Reshaping an antibody against a Bacteroidota general stress protein

An arginine on one of the target's helices stands out at this site, met in the starting antibody Fv by a tyrosine and acidic side chains from VL. The target is a general stress protein from Bacteroidota, and VH lies along a neighbouring strand. All structures here are computed, and every change in binding is a model's prediction rather than a measurement.

Target sequence: MFHIMKTSEDLQAALDASQEKPIVIFKHSATCPFSAAAQIEVAHAKHDLDVYGIVLQYTPDLKMEIAEKLDVEHQSPQAITVYKGKAVNHYWRGDIQERTLKNEVKELTEA

Starting Fv: VH: QVQLVQSGGGVVQPGRSLKLSCLASGYSKNAIRMNWVKQRPGRGLEWIGRILFHIGLIHYNQDFKDRFTISRDKSKNTLYLQMNSLRPEDTAVYYCARANSGRLYDWGQGTLVTVSS VL: DIQMTQSPSTLSASVGDRVTITCKASENIYDSVSWYQQKPGKAPKLLIYGESELLTGVPSRFSGSGSGTDFTLTISSLQPDDFATYYCGQNEHRQWTFGQGTKVEVK

Modelled complex:
């Protein structure tokens, strides 16, 4: 499932959703080749995972709010796994892979 | 910049316990996954376990789970390793290490534990 | 859990040599290898993560390659500062495992 975030309220909804099961926040750059490759991986992952995305060109304030609230340095592109309202991992460029995101979420829920 | 400052080591007799500490200092960011790693003298690296610092979830290497306990104190930004029923083969340098994206980016200076009579 | 096997265990080399260290995983770890350098009395230091990404400050003479189960760390022209022990590591299936190390020493 894929959700576009545009506002602080959208981010809060994602954090609230993360209380029940892990979610993925994806920061996409429309002009970066690494972000295009990462977007393909996320497009496959969204079939099994809840993904909350921003496009950095459209929401510059939100990218900084994510970094501050989750205490994760901003990177572009970036995927952040979030559980119980907290960052539990983050991935940059070629590390953003469907397999890796699915494995992370599975490990968090299987204890 | 990130610094991991370790303490709590020493020489102890077999059967005793020690608690190692690892203080993350210099700022508060990216301390999301904290790990303990053992290195016996002249040997390779052996992973003990990790804690997801913000939510407290712990994963252990099964070889260590029965005698070693990982914990943290969020208010002090400190990671702990409680080692019980120590044996001579536990003589090693113990490192704390900070991870993201499945890599060990920052390492503490290491703490020597010597278990001998 | 996944076993990581490094070759060779010890490598004697001279300044200027091309040095190649290999690491083999017992299962597919895709590109999820990382390489660490350790000098005597010091903590390990991350050099390379993924297939080819260098950390800031790592000299360009270091490179990584491989995928699946077979990975290589290459030092294109060995320098005096490069005599150390090198480890590969992986975290694909919940647990870190490391190769046994490769000591690069003066010939």
């Amino acid at each position: 499932m894929f959700h576009i975030m545009k506002t602080s309220e959208d981010l809060q909804a994602a954090l609230d959703a993360s209380q029940e099961k892990p979610i993925v926040i994806f920061k996409h750059s429309a002009t970066c080749p690494f972000s295009a490759a990462a977007q393909i991986e996320v497009a496959h992952a969204k079939h099994d995972l809840d993904v909350y995305g921003i496009v950095l060109q459209y929401t510059p304030d939100l990218k900084m709010e994510i970094a501050e609230k989750l205490d994760v340095e901003h990177q572009s592109p970036q995927a952040i796994t979030v559980y119980k309202g907290k960052a539990v991992n983050h991935y940059w460029r070629g590390d953003i892979q469907e397999r890796t995101l699915k494995n992370e979420v599975k490990e968090l829920t299987e204890a | 910049q990130v610094q991991l400052v370790q303490s709590g080591g020493g020489v102890v007799q077999p059967g005793r316990s020690l608690k190692l500490s690892c203080l993350a200092s210099g700022y508060s960011k990216n301390a999301i996954r904290m790990n303990w790693v053992k290195q016996r003298p002249g040997r390779g690296l052996e992973w003990i376990g990790r804690i997801l610092f913000h939510i407290g979830l712990i994963h252990y290497n099964q070889d260590f789970k029965d005698r070693f306990t990982i914990s943290r104190d969020k208010s002090k930004n400190t990671l702990y390793l409680q080692m019980n029923s120590l044996r001579p083969e536990d003589t090693a340098v113990y490192y704390c290490a900070r991870a993201n994206s499945g890599r060990l980016y920052d390492w503490g200076q290491g703490t020597l534990v010597t278990v001998s009579s | 859990d996944i076993q990581m096997t490094q070759s060779p265990s010890t490598l004697s080399a001279s300044v200027g040599d091309r040095v190649t260290i290999t690491c083999k995983a017992s299962e597919n770890i895709y590109d999820s290898v990382s390489w660490y350098q350790q000098k005597p009395g010091k903590a390990p230091k991350l050099l390379i993560y993924g297939e080819s990404e260098l950390l800031t400050g790592v000299p360009s003479r270091f490179s990584g390659s491989g995928s699946g189960t077979d990975f290589t760390l290459t030092i294109s022209s060995l320098q005096p500062d490069d005599f150390a022990t090198y480890y590969c590591g992986q975290n694909e299936h919940r647990q870190w495992t490391f190769g046994q190390g490769t000591k690069v020493e003066v010939k």

Numbering runs sequentially along each chain. Antibody residues carry VH or VL, and unlabelled residues are the target's. Each candidate is compared with the parent, the best design so far.

The first candidate changes VH arginine 103 to threonine, VL glutamate 92 to serine and VL arginine 94 to tyrosine. The old residues form salt bridges with Asp95, Arg99 and Glu110, respectively. What these edits do to predicted binding is weaken it greatly. No reliable pose emerges, plausibly because so much charge pairing goes at once.

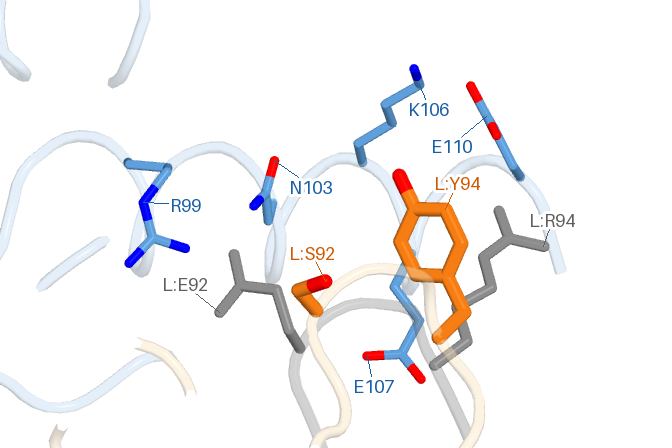
VL arginine 94 to tyrosine and glutamate 92 to serine near Arg99, Glu107 and Glu110, with old side chains gray, new ones orange and target residues blue. Each close-up shows one of several predicted models, with close polar atoms joined by dashes; the text counts only contacts that most of the models share.

Next come VH serine 28 to arginine, VL tyrosine 30 to aspartate and VL tyrosine 49 to histidine. VL Tyr30 rests on Arg99, while VH Ser28 grazes Asp71 and VL Tyr49 grazes Trp92 and Asp95. The predicted consequence is a large loss. The model cannot place the complex confidently, so the cause stays open.

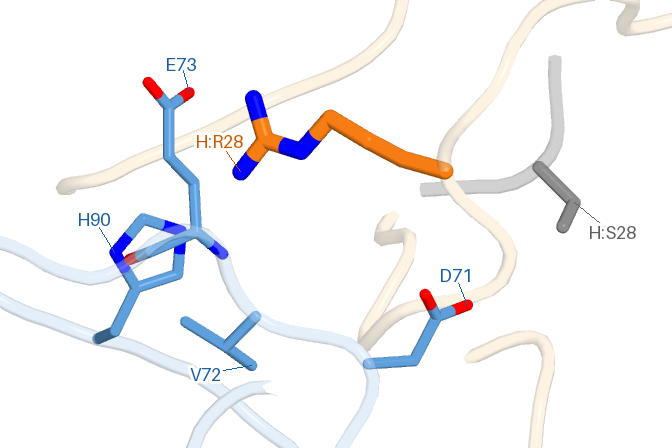
VH serine 28 to arginine near Asp71 and Glu73, overlaid on the parent's pose.

Another candidate takes VH asparagine 100 to aspartate, VL serine 32 to alanine and VL glutamate 92 to threonine. The asparagine hydrogen-bonds to His90, the serine brushes Arg99, and the glutamate engages Arg99 and Asn103. The model says the interface is far weaker. There is no dependable pose, but losing the acid beside Arg99 is a recurring suspect.

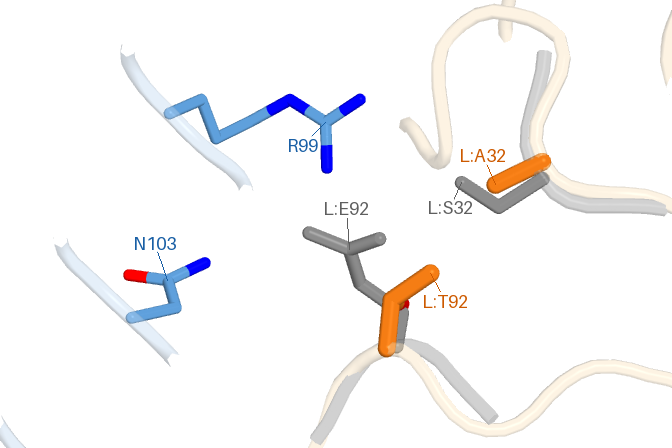
VL glutamate 92 to threonine and serine 32 to alanine near Arg99 and Asn103, overlaid on the parent's pose.

VH arginine 33 to asparagine is paired with VL serine 32 to glutamate, at the edge of Arg99. The arginine touches Val88 and Asn89 and pairs with Glu104. Predicted binding falls steeply. Without a settled pose, I cannot separate the lost salt bridge from possible crowding of acids around Arg99.

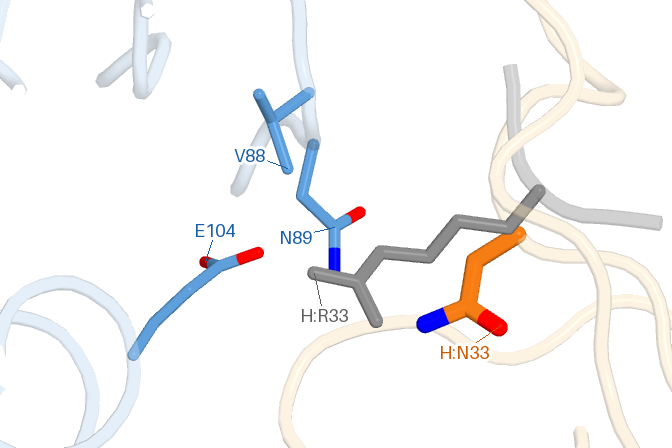
VH arginine 33 to asparagine beside Val88, Asn89 and Glu104.

Now take VH leucine 52 to tyrosine, VH asparagine 100 to glutamine and VL arginine 94 to lysine. The old side chains contact Val88, His90, and Glu107 and Glu110, respectively. For complex formation, the prediction is a gain. VH Tyr52 keeps Val88, reaches Leu108 and hydrogen-bonds to Glu107, so its ring and hydroxyl seem suited to this mixed hydrophobic and acidic patch. VH Gln100 keeps His90, while VL Lys94 only packs against Glu107. All three edits enter the parent, with none individually credited.

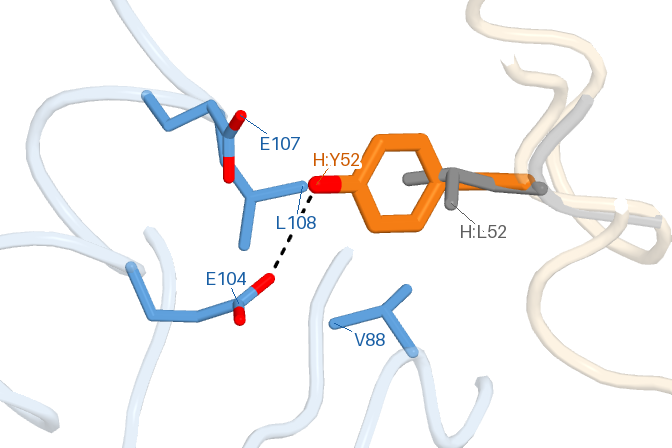
VH leucine 52 to tyrosine among Val88, Glu107 and Leu108.

VH arginine 33 to glycine and VL aspartate 31 to asparagine alter the salt-bridge partners of Glu104 and Arg99. The model says they weaken the interface. The glycine makes no lasting contact, and the asparagine keeps only a hydrogen bond to Gln97. Losing both charge pairs together may be the cost.

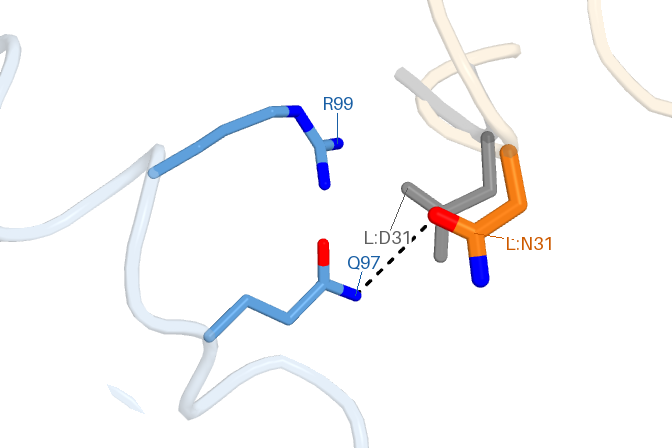
VL aspartate 31 to asparagine beside Gln97 and Arg99.

VH arginine 33 to valine comes with VH tyrosine 52 to leucine and VH serine 101 to leucine. Besides the contacts just described for the first two, the serine, in CDR-H3, bonds through its backbone to Asn89 and His90 and also hydrogen-bonds to Asp95. The effect on predicted binding is a severe weakening. No convincing pose remains, and leucine may fit poorly in the serine's close, polar setting.

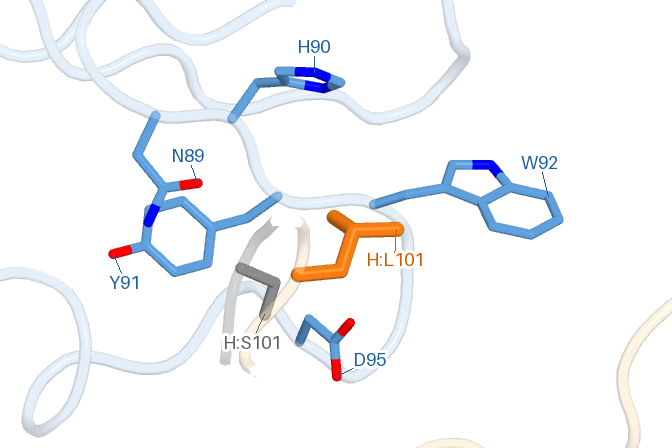
VH serine 101 to leucine near Asn89, His90 and Asp95, overlaid on the parent's pose.

The next edits are VH isoleucine 32 to leucine, VH glycine 102 to arginine and VL glutamate 53 to arginine. Only the isoleucine has steady contacts, with Ala87 and Val88. The predicted consequence is stronger binding. VH Leu32 lies on Val88 and Asn89, and VH Arg102 stretches over Tyr91, Asp95 and Thr100, despite the like charge of Arg99 nearby. VL Arg53 pairs with Asp95 and bonds to the Gly94 backbone. Positive charge around this acidic loop probably helps, and the set becomes the parent.

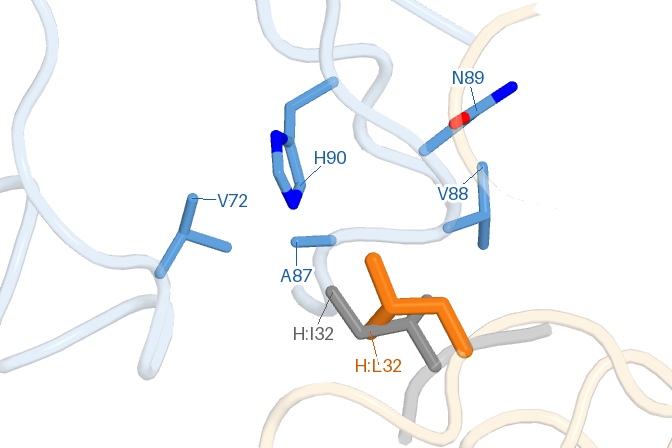
VH isoleucine 32 to leucine beside Ala87, Val88 and Asn89.

VH tyrosine 52 to threonine and VL tyrosine 30 to phenylalanine alter the rings on the Val88 patch and on Arg99. The model leaves the interface about as strong, and the parent stays. The phenylalanine still covers Arg99, suggesting the hydroxyl is dispensable. The threonine keeps only Val88, though a new salt bridge from VH Arg102 to Asp95 may compensate.

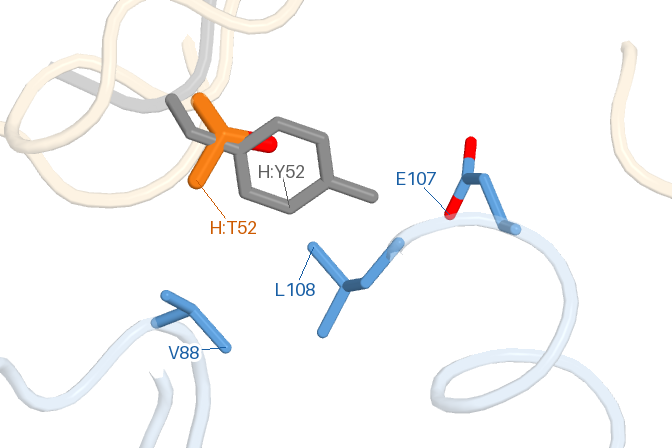
VH tyrosine 52 to threonine near Val88, Glu107 and Leu108.

VH arginine 33 to glycine returns, with VH leucine 57 to isoleucine. In this parent the arginine contacts only Glu104, and the leucine lies on Leu108. Predicted binding is essentially unchanged. The isoleucine shifts to Tyr83 and the glycine has no steady partner, so the Glu104 bridge appears expendable in this background.

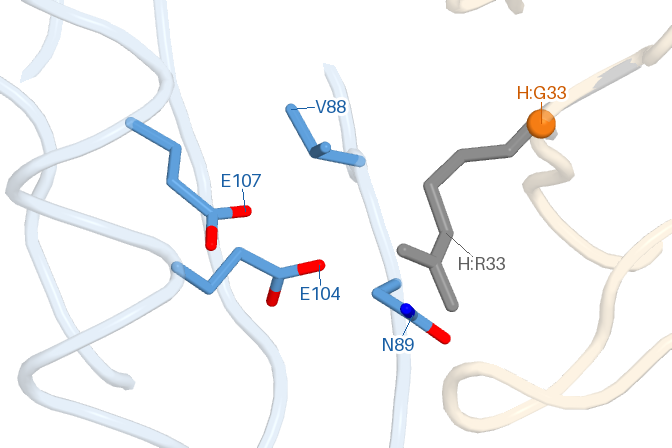
VH arginine 33 to glycine near Val88 and Glu104.

In CDR-H3, VH serine 101 to asparagine joins VH arginine 102 to tyrosine. Both old residues touch Tyr91 and Asp95, and the serine's backbone bonds to Asn89. The computed result for the complex is a loss. The asparagine retains only Tyr91, and the tyrosine merely skims Arg99 and Thr100. The loop's lost hold on Asn89 and Asp95 is the likely reason.

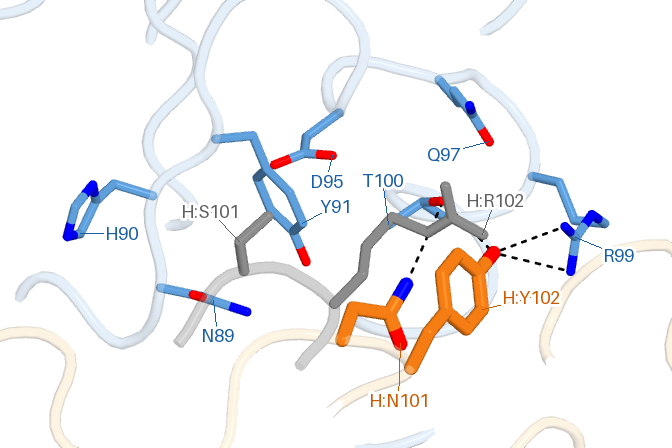
VH arginine 102 to tyrosine and serine 101 to asparagine near Asn89, Tyr91, Asp95 and Thr100.

Then come VH isoleucine 55 to lysine, VH leucine 57 to arginine and VL tyrosine 30 to leucine. The isoleucine nestles among Tyr83, Lys84, Lys86 and Val88, while the others cover Leu108 and Arg99. The model says the interface is much weaker. It finds no trustworthy pose, perhaps because positive charges now face a hydrophobic patch edged with lysines.

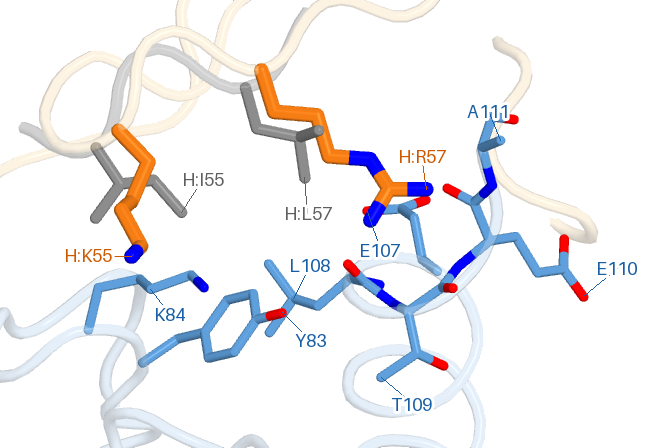
VH isoleucine 55 to lysine and leucine 57 to arginine near Tyr83, Lys84 and Leu108, overlaid on the parent's pose.

VH asparagine 30 to glycine accompanies VL tyrosine 30 to threonine and VL serine 32 to asparagine. The old asparagine has no steady partner, and both VL residues contact Arg99. Predicted binding stays about level. The glycine makes a backbone bond with Asp71, VL Asn32 bonds to Thr100, and VH Ala31 settles on Ala87 and Val88. These may offset the threonine's scant contact with Arg99.

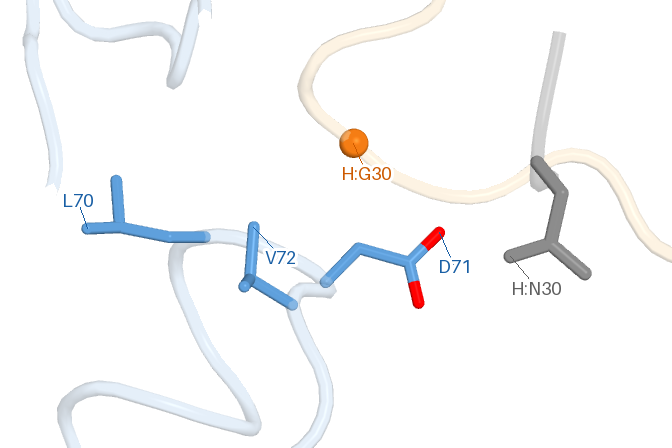
VH asparagine 30 to glycine near Leu70 and Asp71, with the parent overlaid on the new pose.

VH glutamine 100 to aspartate and VL aspartate 31 to asparagine edit partners of His90 and Arg99. The predicted consequence is no real difference. The shorter aspartate leaves His90 for Tyr91 and Thr100, and the asparagine only brushes Arg99. New contacts from VH Ser101 to Thr100 and Asn103 suggest a compensating shift.

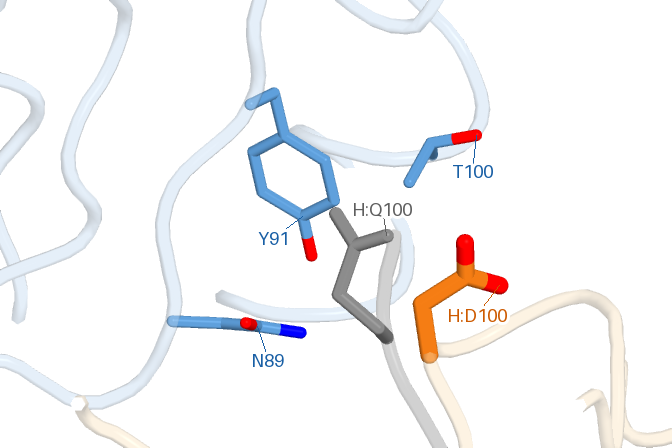
VH glutamine 100 to aspartate near Tyr91 and Thr100, with the parent overlaid on the new pose.

VL tyrosine 30 to threonine, VL serine 32 to glycine and VL glutamate 92 to leucine all change residues touching Arg99. The model says the interface weakens. The threonine bonds to Asn103, but none of the new residues holds Arg99. Since threonine was tolerated before, I suspect the missing glutamate, although the glycine could contribute.

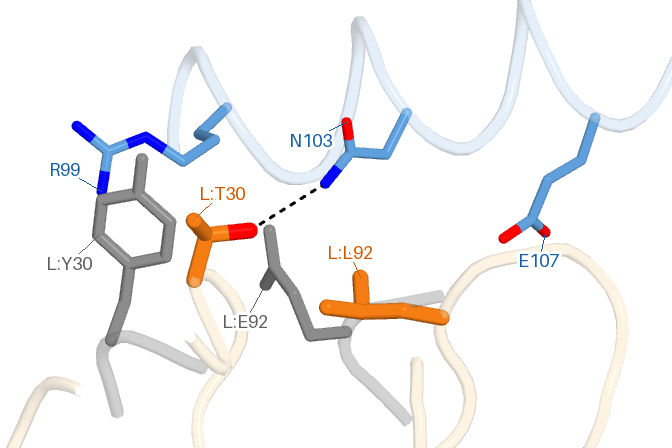
VL glutamate 92 to leucine and tyrosine 30 to threonine near Arg99, Asn103 and Glu107.

VH arginine 33 to glycine, at the Glu104 bridge, is now combined with VH isoleucine 55 to valine, in the patch around Val88. These edits leave predicted binding roughly as it is. The glycine again lacks a partner, and the valine makes only glancing contacts, so a smaller hydrophobic residue seems acceptable here.

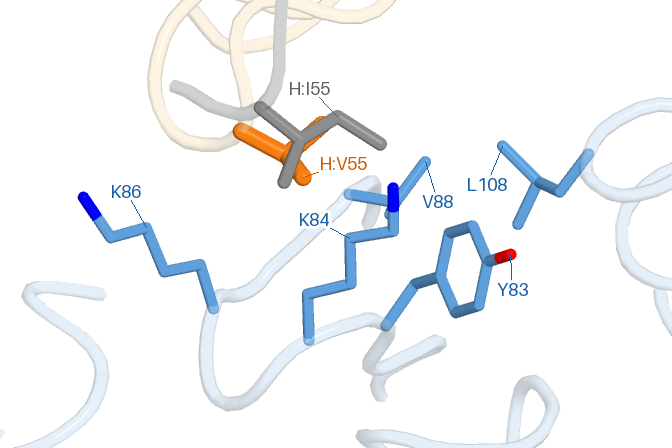
VH isoleucine 55 to valine among Tyr83, Lys84, Lys86 and Val88.

VH histidine 54 to asparagine and VH glutamine 100 to glutamate change residues lying against Lys86 and His90. The prediction for the complex is a gain. The asparagine keeps Lys86 and adds a hydrogen bond to the Ala87 backbone. The glutamate still reaches His90, and its charge may strengthen that bond, while VH Arg102 gains a salt bridge to Asp95. Either edit could be responsible, and both enter the parent.

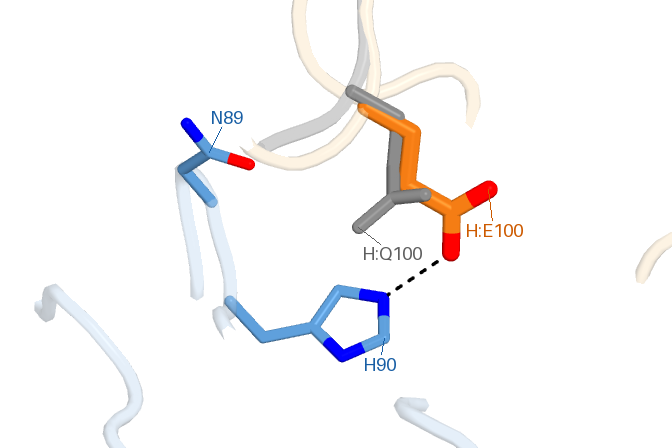
VH glutamine 100 to glutamate beside Asn89 and His90.

VH serine 28 to asparagine is paired with VH serine 101 to isoleucine. The former serine has no steady contact, while the latter holds Asn89, Tyr91 and Asp95. The model says binding is far weaker. VH Asn28 remains unengaged. The isoleucine packs against Tyr91 and Thr100, but the serine's hydrogen bonds vanish and VH Glu100 loses His90, suggesting that the branched side chain displaces the loop.

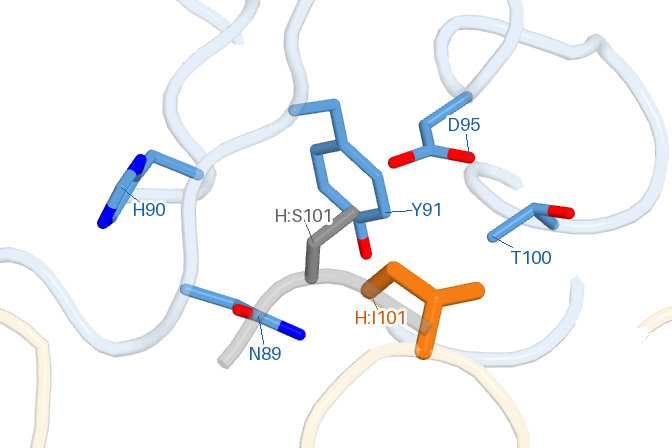
VH serine 101 to isoleucine near His90, Tyr91, Asp95 and Thr100.

The best design is therefore the last parent, carrying VH Leu32, Tyr52, Asn54, Glu100 and Arg102, with VL Arg53 and Lys94. Its interface is modelled confidently, and its predicted binding is far better than at the start.

Final Fv: VH: QVQLVQSGGGVVQPGRSLKLSCLASGYSKNALRMNWVKQRPGRGLEWIGRIYFNIGLIHYNQDFKDRFTISRDKSKNTLYLQMNSLRPEDTAVYYCARAESRRLYDWGQGTLVTVSS VL: DIQMTQSPSTLSASVGDRVTITCKASENIYDSVSWYQQKPGKAPKLLIYGESRLLTGVPSRFSGSGSGTDFTLTISSLQPDDFATYYCGQNEHKQWTFGQGTKVEVK

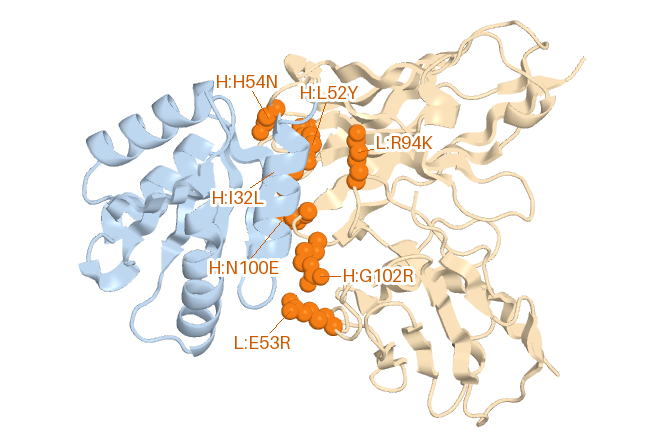
The final complex, with the target pale blue, the Fv pale orange and side chains that differ from the start as orange spheres.

The predictions favor a binder that follows the strand from Lys86 to Tyr91 and complements the charges around it. At the centre, they favor small, polar VH Ser101 and a hydrogen-bonding partner for His90 at VH 100. Asp95 suits arginines at VH 102 and VL 53, and Arg99 suits an acid at VL 92. The patch of Tyr83, Val88 and Leu108 suits hydrophobic or aromatic residues at VH 32, 52, 55 and 57, with VH Asn54 bonding to the adjacent backbone. VH Arg33 and the ring at VL 30 look more negotiable.

The things to avoid are larger side chains at VH 101, removal of the acid at VL 92, positive charges at VH 55 and 57, and stripping several salt bridges at once. Because every edit came in company with others, these preferences remain inferences from the predictions.